# Side-chain replacements in a minibinder against a methyltransferase-related protein

A patch of protein surface that mixes greasy and aromatic side chains with polar and charged ones poses a problem of fit: a binder has to cover the nonpolar atoms without crowding them or leaving a buried charge unpaired. Here that patch spanned helices and loops of a methylated-DNA-protein-cysteine methyltransferase related protein from Gammaproteobacteria, possibly a single domain of it.

Target sequence: MFTVIGAIPRGKVASYGQVARLAGFPNYARKVGQLLKHLPPESTLPWYRVVNSQRRISFASDSDKFQEQKQRLEAEGVTFSGTNLIAKQCFWE

Starting minibinder, 84 residues: SKFDKKAFEKAVKALPEEAKKDPKVRKIIDKTLKKGAKAITKKDLKILDKFMDKQLKNAGKNKKAGYVAVAIFRLITIIALANQ

This is the structural model for those sequences.
Amino acid sequence: MFTVIGAIPRGKVASYGQVARLAGFPNYARKVGQLLKHLPPESTLPWYRVVNSQRRISFASDSDKFQEQKQRLEAEGVTFSGTNLIAKQCFWE
Amino acid sequence: SKFDKKAFEKAVKALPEEAKKDPKVRKIIDKTLKKGAKAITKKDLKILDKFMDKQLKNAGKNKKAGYVAVAIFRLITIIALANQ
Repeated sequence: MFTVIGAIPRGKVASYGQVARLAGFPNYARKVGQLLKHLPPESTLPWYRVVNSQRRISFASDSDKFQEQKQRLEAEGVTFSGTNLIAKQCFWE
Repeated sequence: SKFDKKAFEKAVKALPEEAKKDPKVRKIIDKTLKKGAKAITKKDLKILDKFMDKQLKNAGKNKKAGYVAVAIFRLITIIALANQ
């Protein structure tokens, strides 16, 4: 799982389900999301490149975590339609 | 894949003491260190998975439980890769 997330290219995103499948744990999509919320603060893992299958950030749009994830993705060139819809071309595969 | 024992030892060393104190988790860790990843059964992995789920359930109230869950998943991943 962590190797898969580290392989997501800058400027691309993947869904929790895609990460789980590529990691060899196809039933772990929800668990991937839970584990990513509990990374230590010193982690350099690009957790922000993982989003839901509807092409949206999973945090509430008025939350600090949403704004952090959105800012990091925009800094990498990820394009949003409206508040929280990530452009299809930004998906890794 | 071959068992990366050094990566497993490093992951165990980083594991919080609460996980090492659990008798079932400790038994699986010791078995892995003594006999390698191929000695680990599906039942053993289910025990680690259940422990991880328990920690995730508590992680909203206890940040340390979240860190424990992440550390346990790293152990599961190392074992699973070695057995592919």

A script chose the replacements, all in the binder, and each variant was compared with the best design so far. Nothing was measured: the structures were predicted, and every outcome came from comparing those computed models.

## Variant 1: L56Y/A59I

Both positions lay in binder helix 4, where L56 rested against target Q34 and L35, and A59 against target H38. The modelled interface deteriorated sharply, and the binder could no longer be placed reliably. Both new side chains were bulkier, so crowding against the target helix was a plausible cause.

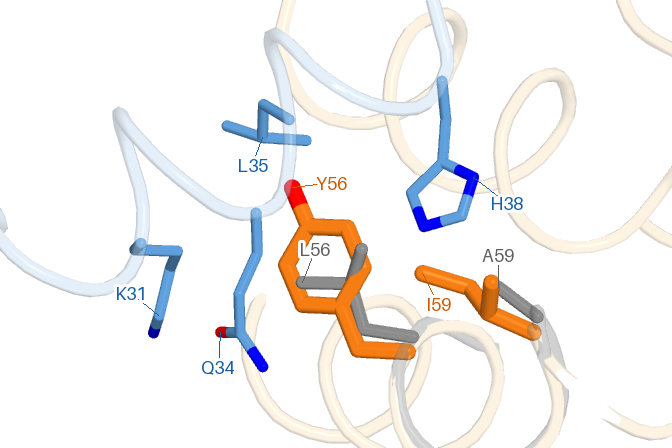
L56Y/A59I laid onto the earlier pose near target K31, Q34, L35 and H38, with old side chains in gray, new ones in orange and target residues in blue. These views use one predicted model apiece and draw its polar contacts as dashes; a bond that most other predictions lack is treated as absent in the text.

## Variant 2: A69L/F73W

In binder helix 5, A69 only grazed target L35, while F73 sat among target M1, F25, Y28 and L35. A large deterioration followed, leaving no dependable model of the complex. Enlarging side chains a helical turn apart may have overfilled the space around target L35, though neither replacement could be blamed individually.

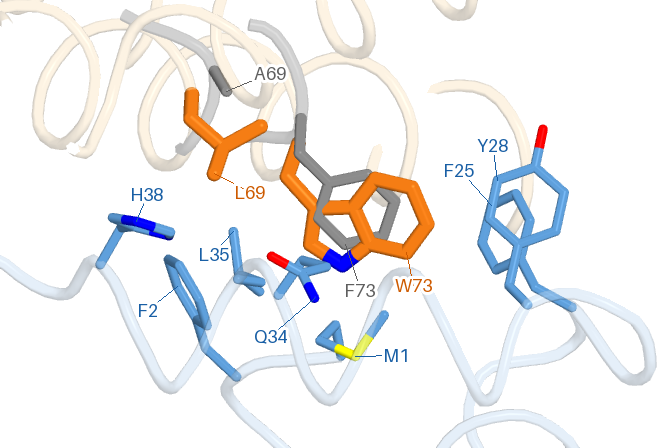
A69L/F73W with target M1, F2, F25, Y28, Q34, L35 and H38.

## Variant 3: F73Y/R74L

This pair changed F73, in its largely nonpolar surroundings, and its neighbor R74, which lay against target F2. The modelled interface deteriorated severely, and the binder's position became uncertain. Tyrosine may have buried a hydroxyl without a partner, or leucine may have lacked arginine's reach toward the target ring.

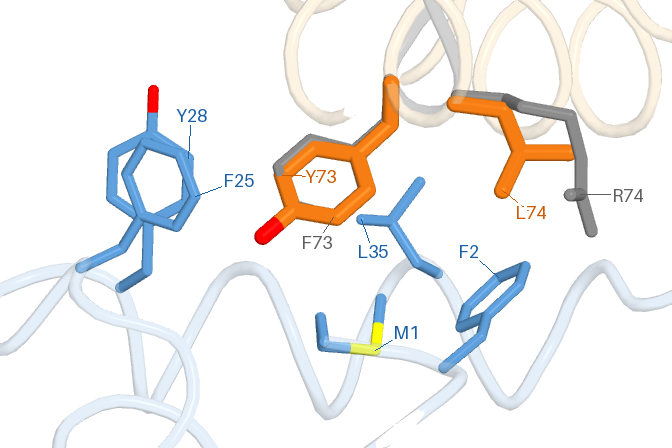
F73Y/R74L with target M1, F2, F25, Y28 and L35.

## Variant 4: D49N/L56I

Binder D49 had a hydrogen bond to target Y28 and a salt bridge to target K31, and L56 covered target Q34 and L35. The modelled interface again deteriorated greatly, with no trustworthy placement. Asparagine lacks the charge for a salt bridge, and isoleucine branches closer to the backbone than leucine, so either could have mattered.

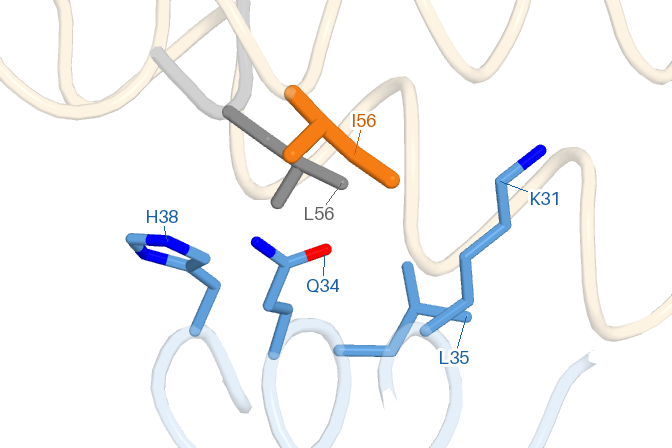
L56I beside target K31, Q34, L35 and H38.

## Variant 5: M52A/V70I

M52 in helix 4 lay across target Y28, K31 and L35, and V70 in helix 5 nestled among target F2, L35, H38 and L39. The result was a steep deterioration and an unresolved binding arrangement. Alanine may have left a hollow where methionine had been, and isoleucine's extra carbon may not have fitted.

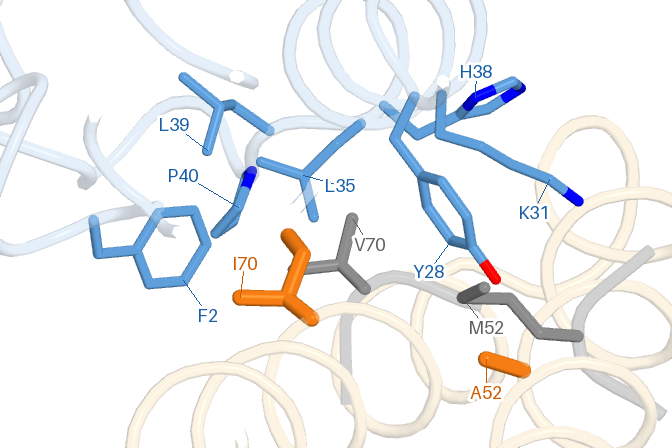
M52A/V70I with target F2, Y28, K31, L35, H38, L39 and P40.

## Variant 6: D53L/L56P

Binder D53 formed a salt bridge with target K31, about a turn from L56 and its contacts with target Q34 and L35. The modelled interface deteriorated heavily, and no credible complex emerged. Leucine cannot pair with a charge, and proline, lacking a backbone NH, could have disrupted helix 4. The starting design remained the best design so far.

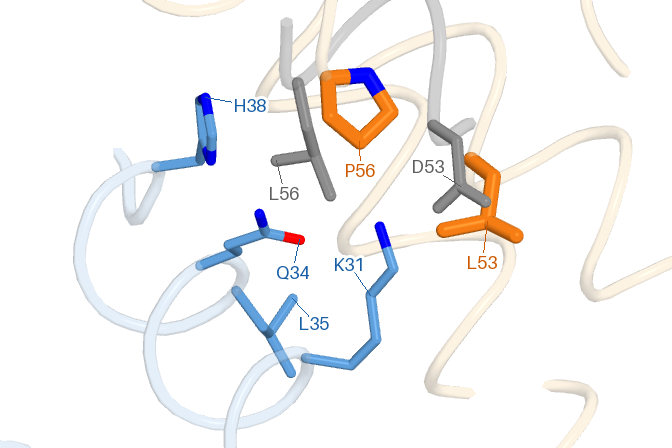
D53L/L56P with target K31, Q34, L35 and H38.

## Variant 7: D49E/G66W/A80S

D49 held target Y28 and K31 through polar bonds. In helix 5, G66 scarcely reached target H38, and A80 touched target F25. The modelled interface improved greatly, and all three replacements were carried forward.

The binder shifted. W66 spread over target F2, H38, L39 and P40 and hydrogen-bonded to the backbone of target L35. E49 kept the hydrogen bond to target Y28 and leaned on both Y28 and K31, though without the salt bridge, while S80 only brushed Y28. Binder I76 and T77 gained contacts with target Y28 and F25, respectively, and V70 lost target L35 and H38. The surface newly covered by tryptophan was one possible explanation, but its contribution was not isolated.

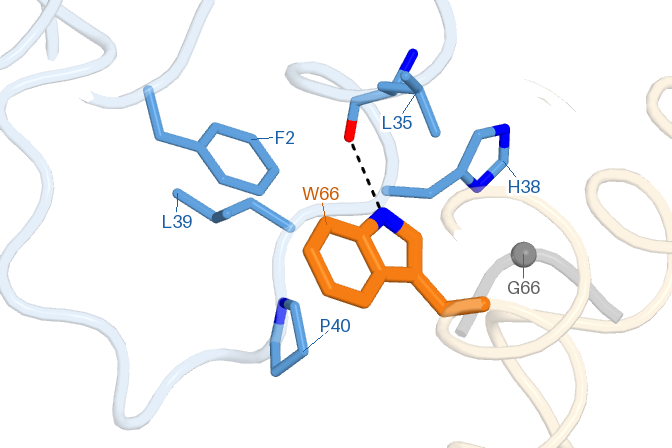
G66W among target F2, L35, H38, L39 and P40.

## Variant 8: K63H/L81E

Toward opposite ends of helix 5, K63 made a salt bridge with target E42, and L81 rested on target G24. The modelled interface was essentially unchanged, and the pair was not kept. H63 touched target P41 instead, and E81 made only glancing contact with target G24. These peripheral positions seemed tolerant, although opposing effects could have cancelled.

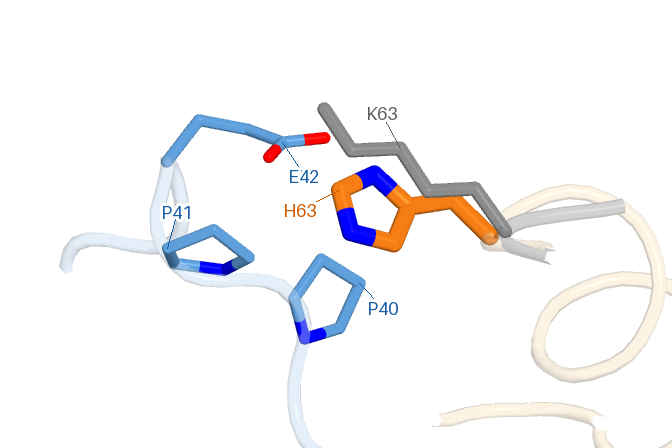
K63H near target P40, P41 and E42.

## Variant 9: E49D/L56V/K63E

Binder E49 engaged target Y28 and K31, L56 now touched target Q34, L35 and H38, and K63 paired with target E42. The modelled interface deteriorated sharply, leaving the placement in doubt. The shorter side chains at 49 and 56 may have fallen short in this pose. Glutamate at 63 might also have repelled target E42, a problem histidine would not have posed.

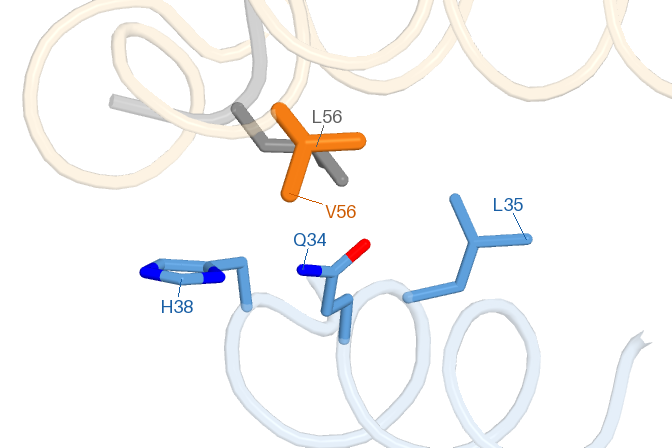
L56V beside target Q34, L35 and H38.

## Variant 10: D53Y/T77F

Aromatic rings replaced D53, the salt-bridge partner of target K31, and T77, which touched target F25. The deterioration was large, and the model offered no reliable contacts. Losing the acid was a possible cause, as in variant 6, but so was forcing a bulky ring against target F25.

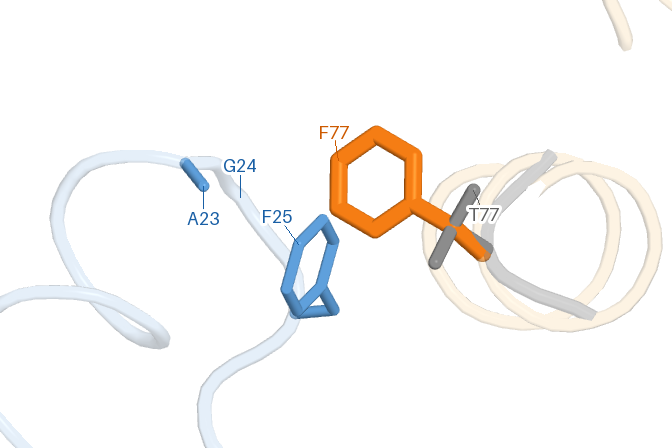
T77F laid onto the earlier pose near target A23, G24 and F25.

## Variant 11: D53T/F73R

D53 still paired with target K31, and F73 lay against target F25, Y28, K31 and L35. The modelled interface deteriorated drastically, with no settled position for the binder. Together, the replacements removed a negative charge and added a positive one near the target lysine, which was probably unfavorable. Arginine also seemed ill suited to the nonpolar neighbors.

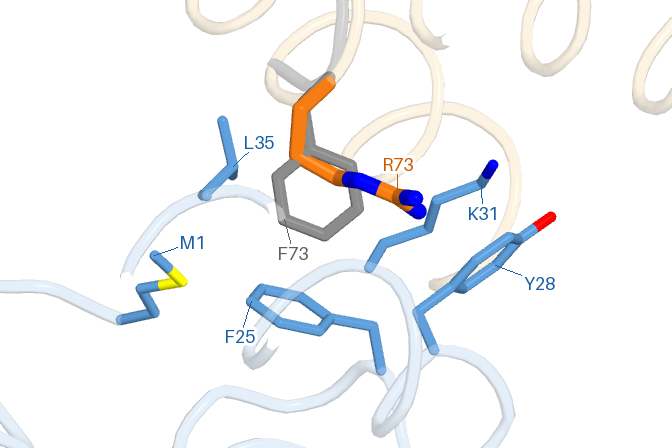
F73R laid onto the earlier pose near target M1, F25, Y28, K31 and L35.

## Variant 12: A14K/F73W

A14, in binder helix 1, had no consistent contact with the target, whereas F73 met target F25, Y28, K31 and L35. The modelled interface improved, and both replacements joined the best design so far.

W73 kept those partners and added target M1, while K14 made no steady contact. Binder Y67 gained a hydrogen bond to target E42, although M52 lost target L35 and I76 lost target Y28. The larger ring plausibly filled the nonpolar site better, but an indirect effect of K14 could not be excluded. The contrast with variant 2 suggested that tryptophan's fit depended on its surroundings, since A69L was absent here and the replacements of variant 7 were present.

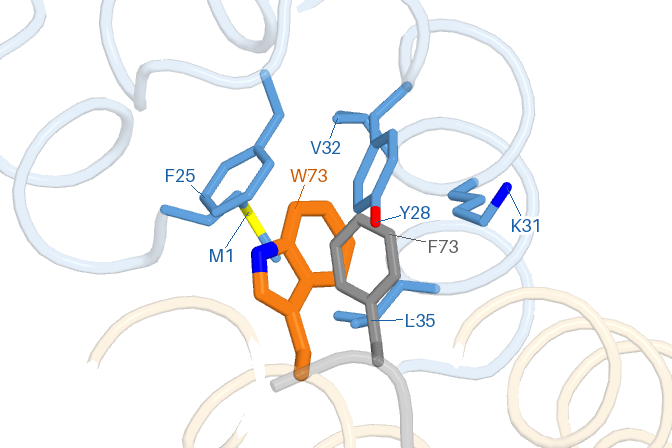
F73W among target M1, F25, Y28, K31, V32 and L35.

## Variant 13: E49L/Y67T

Binder E49 touched and hydrogen-bonded to target Y28, while Y67 rested on target P40 and hydrogen-bonded to target E42. A major deterioration resulted, and the complex could not be modelled with confidence. Leucine's side chain cannot form hydrogen bonds, and threonine was probably too short to reach the target loop.

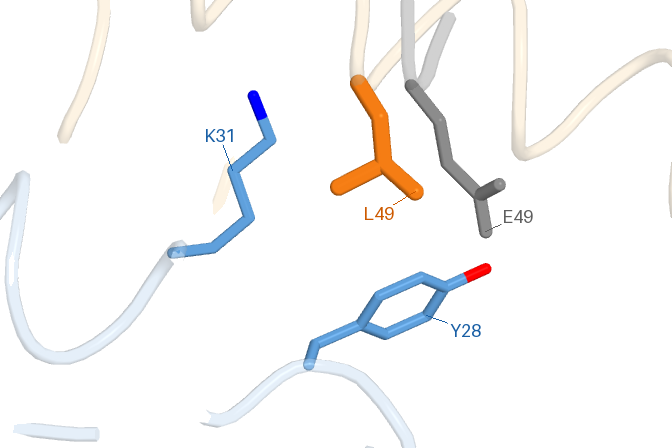
E49L near target Y28 and K31.

## Variant 14: W66G/S80A

These replacements restored two starting residues. W66 had covered target F2, L35, H38, L39 and P40 and bonded to the L35 backbone, and S80 had touched target F25. The modelled interface deteriorated greatly.

In the shifted pose, G66 only skimmed target H38, while A80 stayed on target F25. Binder M52 and V70 regained target L35 and H38, respectively, but Y67 lost its hydrogen bond and T77 left target F25. Removing the large ring and the serine hydroxyl together apparently cost more than the rearrangement recovered, though their shares were unknown.

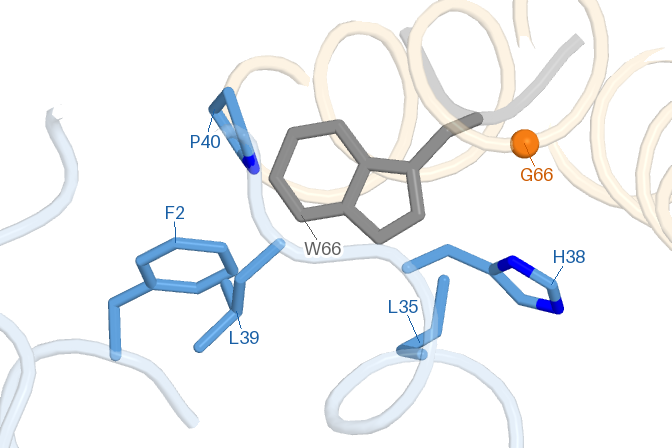
W66G with target F2, L35, H38, L39 and P40.

## Variant 15: W66G/I76M

W66, with its broad footprint from target F2 to P40, again became glycine, this time alongside a replacement of I76, which touched target F25. The modelled interface improved, and both replacements were retained.

The binder moved, and G66 again hardly met target H38. M76 reached both target F25 and Y28, E49 formed a salt bridge with target K31, M52 regained target L35, and Y67 touched target P41 while losing its bond to E42. Tryptophan at 66 was therefore dispensable in this setting. Flexible methionine may have fitted the target's aromatic rings better, but this design also differed from variant 14 by keeping S80, so either or both could have explained the contrast.

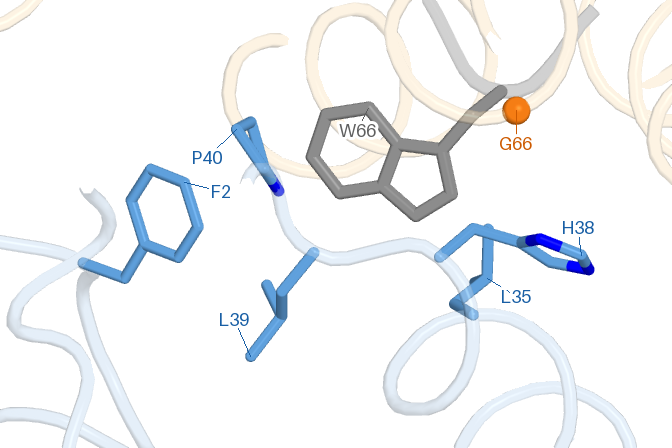
W66G shown against target F2, L35, H38, L39 and P40.

## Variant 16: L56N/V70A

Binder L56 lay on target L35, and V70 sat against target F2, L35 and H38. The modelled interface deteriorated steeply, yielding no dependable placement, and the pair was discarded. A polar amide at 56 and a smaller side chain at 70 probably stripped nonpolar cover from target L35.

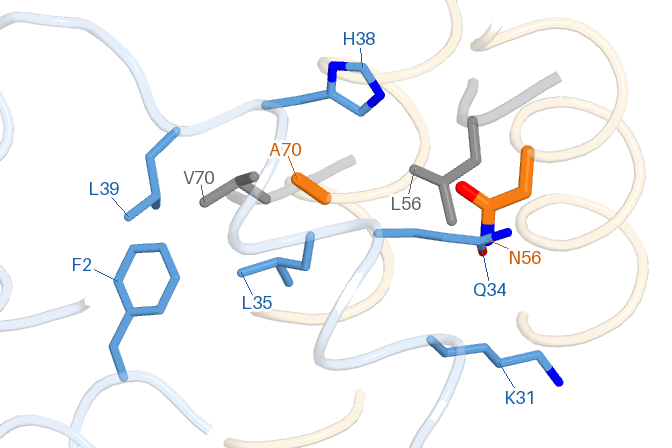
L56N/V70A with target F2, K31, Q34, L35, H38 and L39.

## The final design

Variant 15 was the best overall, carrying A14K/D49E/F73W/I76M/A80S relative to the start. Its modelled interface was greatly improved and confidently predicted.

Final sequence: SKFDKKAFEKAVKKLPEEAKKDPKVRKIIDKTLKKGAKAITKKDLKILEKFMDKQLKNAGKNKKAGYVAVAIWRLMTIISLANQ

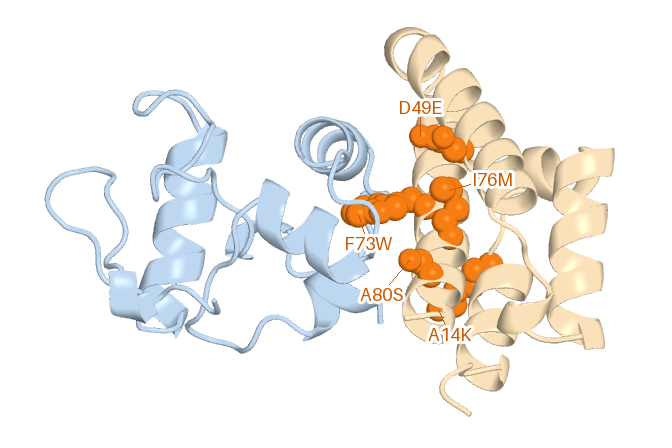
The final complex, with the target in pale blue, the binder in pale orange and side chains that differ from the start as orange spheres.

## What this target wants from a binder

The predictions favored a nonpolar core built from binder helices 4 and 5 around target L35: methionine at 52, leucine at 56, valine at 70 and a large aromatic at 73. In the final model, W73 reached target I5, V32, L35 and L36, and M76 covered target F25 and Y28. Beside this core, they favored acids at 49 and 53 paired with target K31, with E49 also hydrogen-bonding to target Y28.

At the edges, the favored design placed a small A59 against target H38, R74 against target F2, and the ring of Y67 along target L39, P40 and P41. Binder S80 and Q84 hydrogen-bonded to the backbone of target A23 and L22, respectively, and L81 touched target T3, V4 and A23. Position 66 could hold tryptophan or glycine, depending on the rest of the design.

The predictions disfavored variants that removed either acid, replaced L56, resized V70, shortened M52 or Y67, or put tyrosine or arginine at 73. Because every variant combined replacements, these warnings applied to combinations and did not establish any single residue as essential.